Biochemist: Our target is the Serratia transcription modulator YdgT: MTDTFDYLMTFRKCSSLDSVEKVYDKLNYSIDNDIEISNMYRAADHRRAELVAGKLFDLGKVPKTLWAQVF

The starting binder is a nanobody, numbered sequentially rather than by an antibody scheme: AVQLQASGGGFVQPGGSLRLSCAASGFTNSLFPMGWFRQAPGKEREFVSYINDDGDITYYADSVKGRFTISRDNSKNTVYLQMNSLRAEDTATYYCAKTRSRLFPSVESAVDYWGQGTQVTVSS

Structure prediction before any mutation:
Amino acid sequence: MTDTFDYLMTFRKCSSLDSVEKVYDKLNYSIDNDIEISNMYRAADHRRAELVAGKLFDLGKVPKTLWAQVF
Amino acid sequence: AVQLQASGGGFVQPGGSLRLSCAASGFTNSLFPMGWFRQAPGKEREFVSYINDDGDITYYADSVKGRFTISRDNSKNTVYLQMNSLRAEDTATYYCAKTRSRLFPSVESAVDYWGQGTQVTVSS
């Protein structure tokens, strides 16, 4: 089973938000397992946060204040 | 088939209340972030409210803060919008939406799927 960390490693190949969304679109279409697709959603948001902040975070370490922003 | 079915709209006097429901079916994942948007005639669609997959994080547009409450019942795959103290300017078609991102909850381009709208009309 592909976990959140596995998906994050995939998204970390992306250097832009545009690239993240292209990978997201492909995975969102192809995954048909509830747990794996949820893991993918969490990884995508993690990588979006890294790109917005301009730095890497370990899983679970994205600051809550970054999540609280409304873009 | 994937479906977001919004319901609960209607005609109500100013100061009244309505509760909208958005029932999700057919999705691979039963838990995902959801938003409410609205569009009045001749205006652009605007963000109303957001709730994350667990229901523990919510956001509201300033125009509805304190009057509207978003909630969810994940056993029913349903998101609710309780609308109190309704005003004429709340008249609009209300849309629920599956959003792809917790980080961009108010951005229409982050919407994966739009539900059908339900009409809310507030008039004396």
């Amino acid at each position: 089973m592909t976990d959140t960390f596995d998906y994050l490693m995939t998204f970390r190949k992306c250097s832009s938000l545009d690239s993240v969304e292209k990978v997201y679109d492909k995975l969102n279409y192809s995954i048909d397992n509830d747990i794996e697709i949820s893991n993918m959603y969490r990884a995508a948001d993690h990588r979006r946060a890294e790109l917005v902040a301009g730095k890497l975070f370990d899983l679970g370490k994205v600051p809550k204040t970054l999540w609280a922003q409304v873009f | 088939a994937v479906q977001l079915q919004a319901s609960g709209g209607g005609f109500v006097q100013p100061g009244g209340s309505l509760r909208l429901s958005c029932a999700a079916s057919g999705f691979t994942n039963s838990l995902f972030p959801m938003g409410w948007f609205r569009q009045a005639p001749g205006k652009e669609r605007e963000f109303v409210s957001y709730i994350n997959d667990d229901g523990d994080i919510t956001y509201y547009a300033d125009s509805v803060k304190g009057r509207f409450t978003i909630s969810r019942d994940n056993s029913k795959n349903t998101v609710y919008l309780q609308m109190n103290s309704l005003r004429a300017e709340d008249t609009a078609t209300y849309y629920c939406a599956k959003t792809r991102s917790r980080l961009f909850p108010s951005v229409e381009s982050a919407v994966d799927y739009w539900g059908q709208g339900t009409q809310v009309t507030v008039s004396s």

Where does it sit?

Structural biologist: On a mostly helical surface. The binder's CDR3 reaches the target's acidic E21, D25 and D45 and a hydrophobic patch around W67, V70 and F71. CDR1 lies by target I37, while CDR2 meets R42 and W67. All structures and binding effects here are computed and would need testing at the bench.

Biochemist: If we make R100G and L103H in the binder, does binding suffer?

Structural biologist: Yes, predicted binding suffers badly. In CDR3, R100 pairs with target E21 and D25, and L103 nestles into the hydrophobic patch. Losing both charge and nonpolar contact plausibly explains it, though the variant has no reliable pose. The start remains the incumbent, our best design so far.

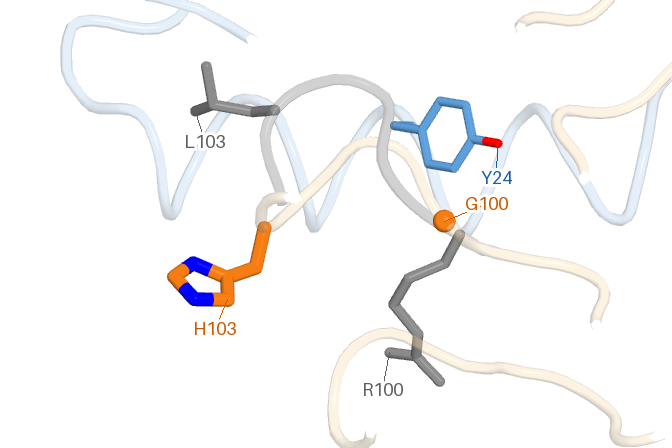
L103H and R100G near target Y24, with the old binder overlaid on the new pose, old side chains gray, new ones orange and target residues blue. Dashes in these pictures mark polar contacts in a single prediction; the text follows the consensus of the predictions, so the two can differ.

Biochemist: What happens with L31F and R102P?

Structural biologist: Predicted binding gets much weaker. L31 in CDR1 has no consistent contact, but R102 rests on target W67 and hydrogen-bonds to D45 through its backbone. Proline lacks an amide hydrogen and could disrupt that bond, although the new placement is uncertain.

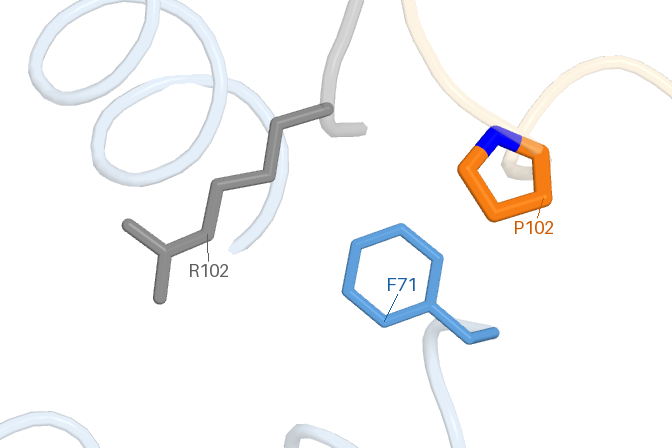
R102P near target F71, with the old binder overlaid on the new pose.

Biochemist: Would D53G with R102P help or hurt?

Structural biologist: Hurt, by prediction. Besides introducing proline, this removes the CDR2 carboxylate that pairs with target R42. No dependable pose emerges to explain why the loss is smaller than the previous one.

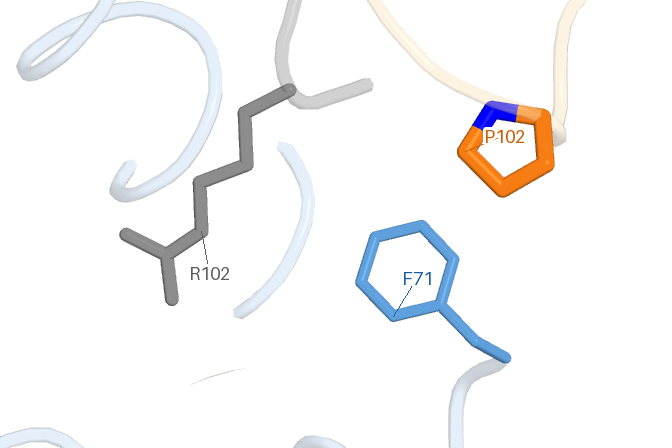
R102P and target F71, with the old binder superimposed on the new pose.

Biochemist: What's the likely effect of K98M and R102V?

Structural biologist: Likely a large loss. K98 in CDR3 only grazes target Y24, N28 and Y41. Short, branched valine may fit poorly where R102 meets D45 and W67, but the pose is unsettled and either mutation could be responsible.

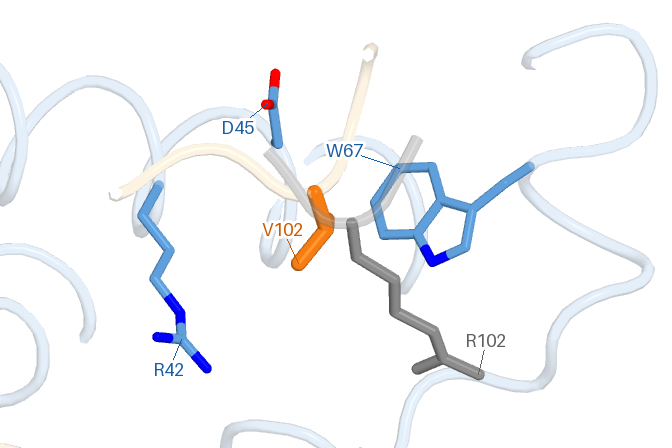
R102V with target R42, D45 and W67, the old binder overlaid on the new pose.

Biochemist: Any binding penalty from R102W and F104L?

Structural biologist: Yes, a predicted penalty. The binder's F104 lies against target L17, R48 and F71. Leucine offers less surface, and tryptophan may crowd position 102, though no trustworthy pose confirms this.

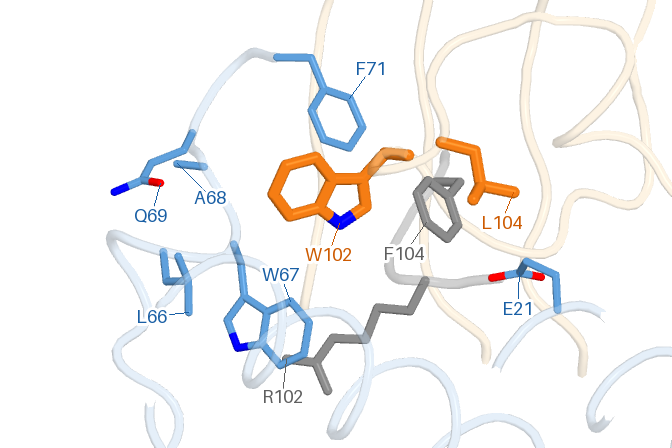
R102W and F104L with target E21, W67 and F71, the old binder overlaid on the new pose.

Biochemist: Could V107S and E108A boost affinity?

Structural biologist: No, predicted affinity drops sharply. In CDR3, V107 just brushes target F71, and E108 has no regular partner. The variant cannot be placed reliably, and those contacts don't explain the loss.

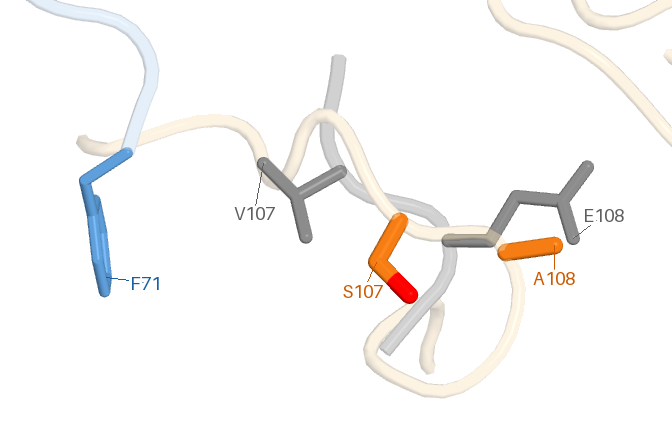
V107S and E108A with target F71.

Biochemist: If we make R100K and R102P, does binding suffer?

Structural biologist: Yes, it is expected to. Lysine keeps the charge suited to target E21 and D25, but proline again threatens the backbone bond to D45. The pose is uncertain, and the start is still the incumbent.

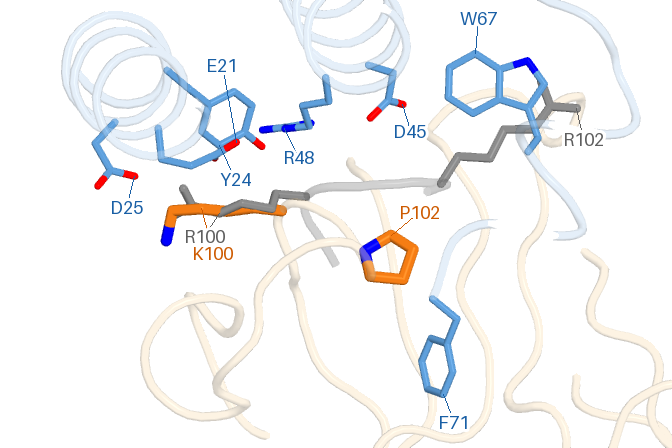
R100K and R102P with target E21, D25, D45 and W67.

Biochemist: What happens if we go with N29L and A110S?

Structural biologist: Predicted binding improves greatly, making this the incumbent. Binder position 29 loses its contact with target I37, and neither new side chain has a steady partner. However, T28 gains a backbone hydrogen bond to target D34, and L31 settles against D34 and I35. CDR1 may be better seated, outweighing the lost contacts of L103 with target V52 and S106 with F71.

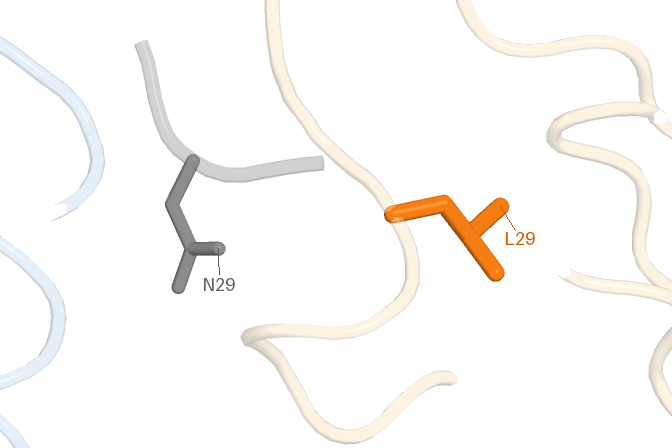
N29L, with the old binder overlaid on the new pose and no target residue close enough to draw.

Biochemist: On that background, would R102W and P105G help or hurt?

Structural biologist: Hurt, and heavily, in the prediction. The incumbent's R102 forms a salt bridge with target D45, and P105 leans on V70. Tryptophan removes the charge and glycine may loosen CDR3, but the resulting arrangement is unclear.

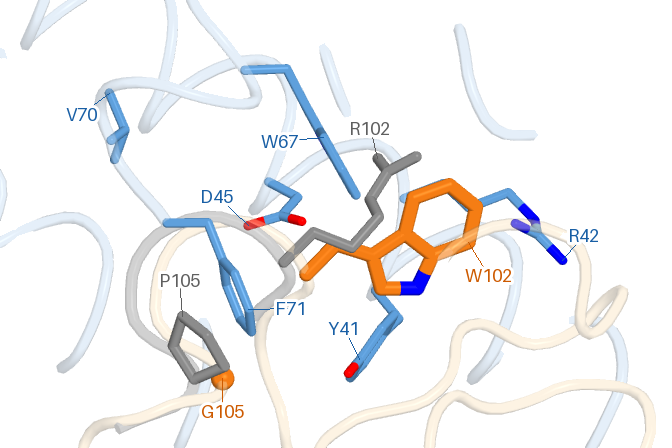
R102W and P105G with target D45, W67 and V70.

Biochemist: What's the likely effect of I57V and R102H?

Structural biologist: Likely a steep loss. Shortening I57 in CDR2 removes its contact with target W67. H102 keeps the backbone bond to D45 and touches W67, but the salt bridge goes. Neighboring L103 also loses its packing and backbone bond with target F71, suggesting that CDR3 shifts.

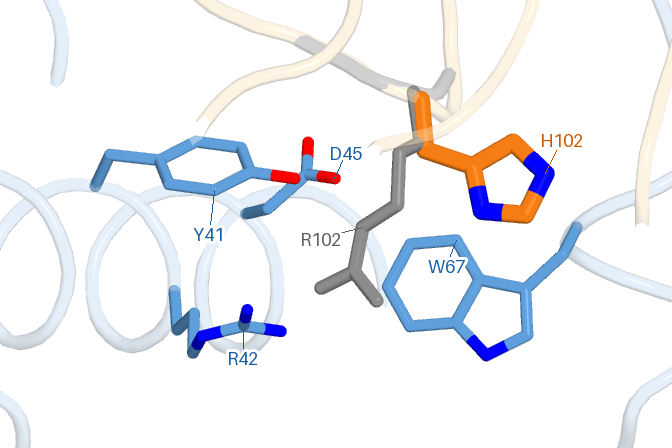
R102H with target Y41, R42, D45 and W67.

Biochemist: Any penalty from P33Q and R102Q?

Structural biologist: None; it's a predicted bonus, and both mutations join the incumbent. Q33 in CDR1 touches target Y41, as proline does. Q102 gives up the salt bridge but keeps the D45 backbone bond and W67 contact. Binder L31 and L103 gain backbone bonds to Y41 and D45 respectively, while CDR1 lets go of target S38. Removing a positive charge near target R42 may help, but the losing variants at 102 remove it too, and Q33 could matter as much.

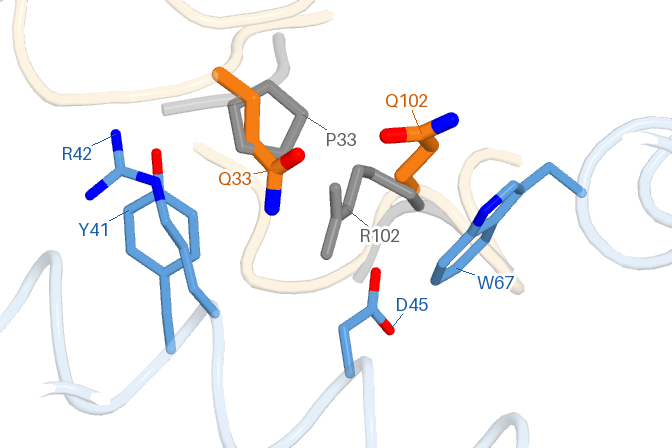
R102Q and P33Q with target Y41, R42, D45 and W67.

Biochemist: Could L29F and S106R boost affinity?

Structural biologist: Yes, predicted affinity rises, and this becomes the incumbent. F29 still has no lasting contact. Where serine hardly reaches, R106 hydrogen-bonds to the target's V70 backbone and lies against F71. L103 regains its hold on F71 and F104 reaches target V52, though R100 loses its backbone bond to R48. The longer side chain may secure the target's terminal loop, but its effect isn't isolated.

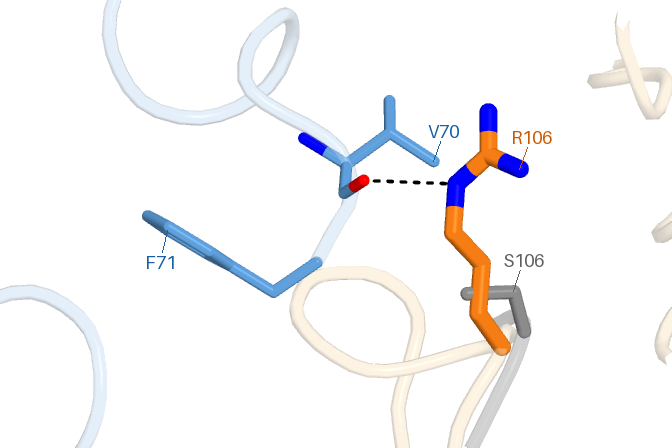
S106R with target V70 and F71.

Biochemist: If we add F32G and D112E, does binding suffer?

Structural biologist: Yes, computed binding suffers severely. The binder's F32 covers target D34, I37 and Y41; glycine loses all that, and nearby T28 and L31 lose backbone bonds. E112 in CDR3 keeps the hydrogen bond to target Y24 and adds one to N28, so the missing ring seems the likelier cause.

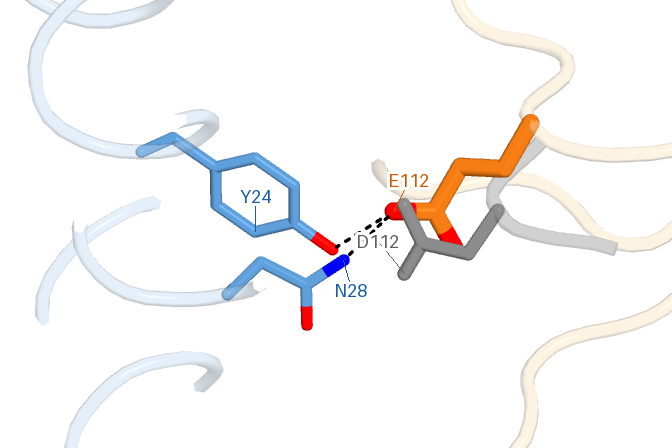
D112E with target Y24 and N28.

Biochemist: What happens with S101N and R106L?

Structural biologist: Modelled binding gets far weaker. The binder's small S101 hydrogen-bonds to target D45, where asparagine may not fit, and leucine's side chain cannot replace R106's bond to V70. Without a credible pose, both explanations are tentative.

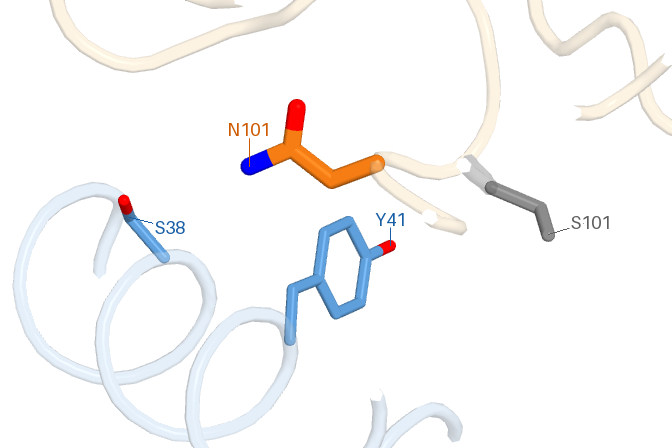
S101N with target S38 and Y41, the old binder overlaid on the new pose.

Biochemist: Would Y59M and D112N help or hurt?

Structural biologist: Hurt, with a large predicted loss. Y59 in CDR2 hydrogen-bonds to the target's W67 backbone and rests on V70, whereas methionine merely skims W67. N112 still bonds to Y24 and now engages target Y41, which loses its contacts with binder L31 and Q33. Either the missing tyrosine or that rearrangement could be costly.

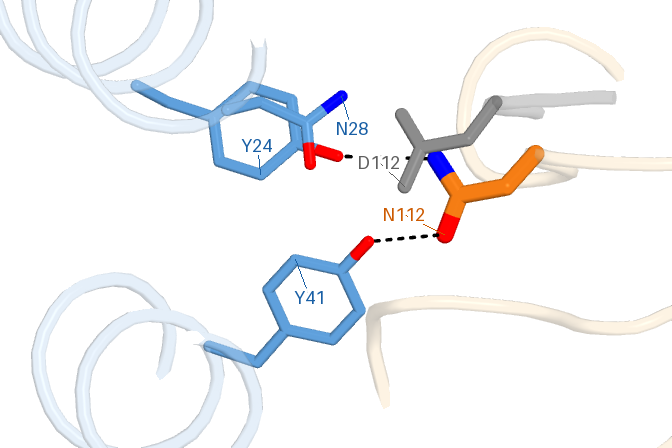
D112N with target Y24, N28 and Y41.

Biochemist: What's the likely effect of F27L and F32I?

Structural biologist: Likely a major loss. F27 in CDR1 has only a glancing contact with target D34 to lose. I32, however, leaves D34 and I37 and scarcely reaches Y41, while T28 and L31 again lose backbone bonds. The resemblance to the glycine variant suggests that position 32 needs a broad ring.

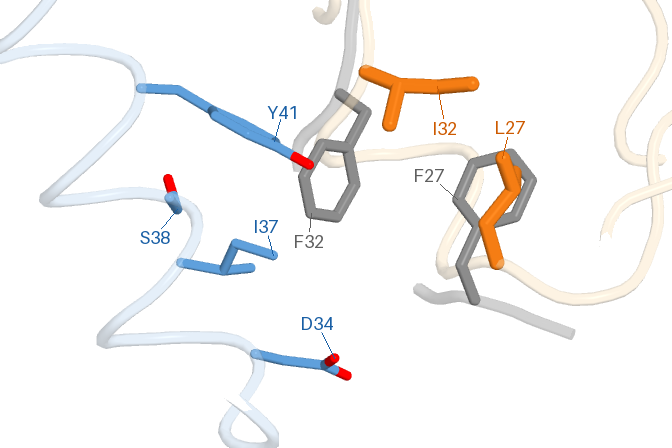
F32I and F27L with target D34, I37, S38 and Y41.

Biochemist: Any penalty from Q102P and R106S?

Structural biologist: Yes, a heavy predicted penalty. Proline again endangers the backbone bond to target D45, and serine gives up arginine's reach toward V70 and F71. The variant's position is too uncertain to confirm either.

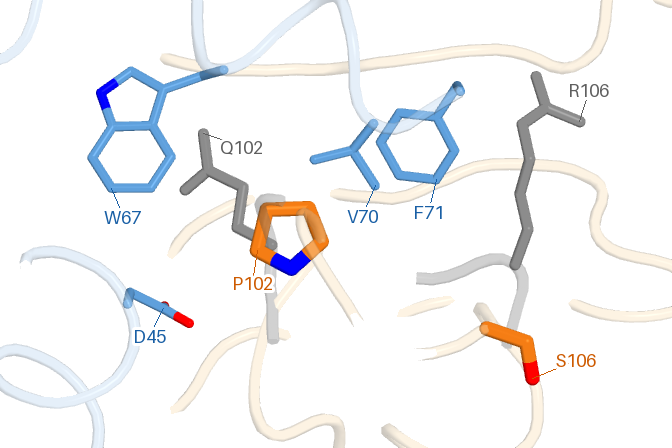
Q102P and R106S with target D45, W67, V70 and F71.

Biochemist: Could D53S and L103V boost affinity?

Structural biologist: No, expected affinity falls a long way. Serine cannot keep the salt bridge to target R42, and valine may be too short to fill leucine's place among target R48, A49, W67 and F71. No convincing pose emerges.

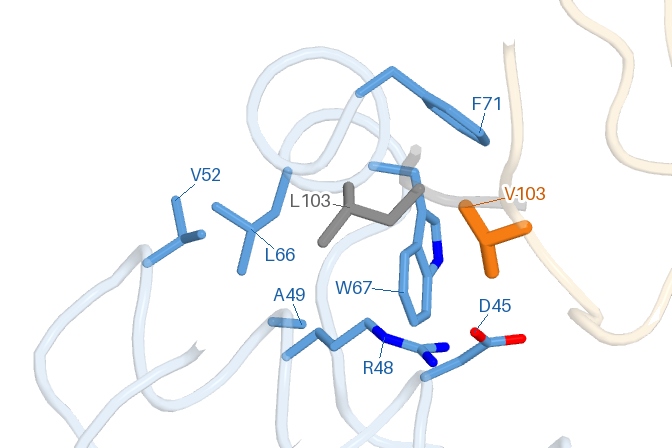
L103V with target R48, A49, W67 and F71.

Biochemist: Which design comes out best overall?

Structural biologist: The incumbent carrying N29F, P33Q, R102Q, S106R and A110S, which has a confidently modelled interface and is predicted to bind far better than the start: AVQLQASGGGFVQPGGSLRLSCAASGFTFSLFQMGWFRQAPGKEREFVSYINDDGDITYYADSVKGRFTISRDNSKNTVYLQMNSLRAEDTATYYCAKTRSQLFPRVESSVDYWGQGTQVTVSS

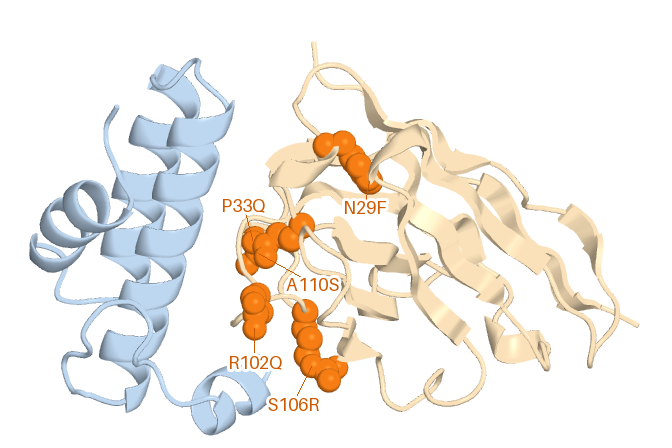
The whole final complex, with the target pale blue, the binder pale orange and side chains that differ from the start as orange spheres.

Biochemist: So what does this target want from a binder?

Structural biologist: The predictions favor a CDR3 with positive R100 facing target E21 and D25, and with small, polar S101 and the backbones of Q102 and L103 bonding to D45. Hydrophobic L103 and F104 cover the patch around target R48 and F71, P105 and the long R106 meet V70, and D112 bonds to Y24.

In the other loops, they favor aromatic F32 against target I37 and Y41, supported by T28, L31 and Q33, along with acidic D53 opposite R42 and Y59 bonding to the W67 backbone. They disfavor proline or aromatic rings at 102, shrinking the hydrophobic anchors at 32, 103 and 104, and removing the charges at 53 and 100. Because every variant changes a pair of residues, each single-position preference remains an inference.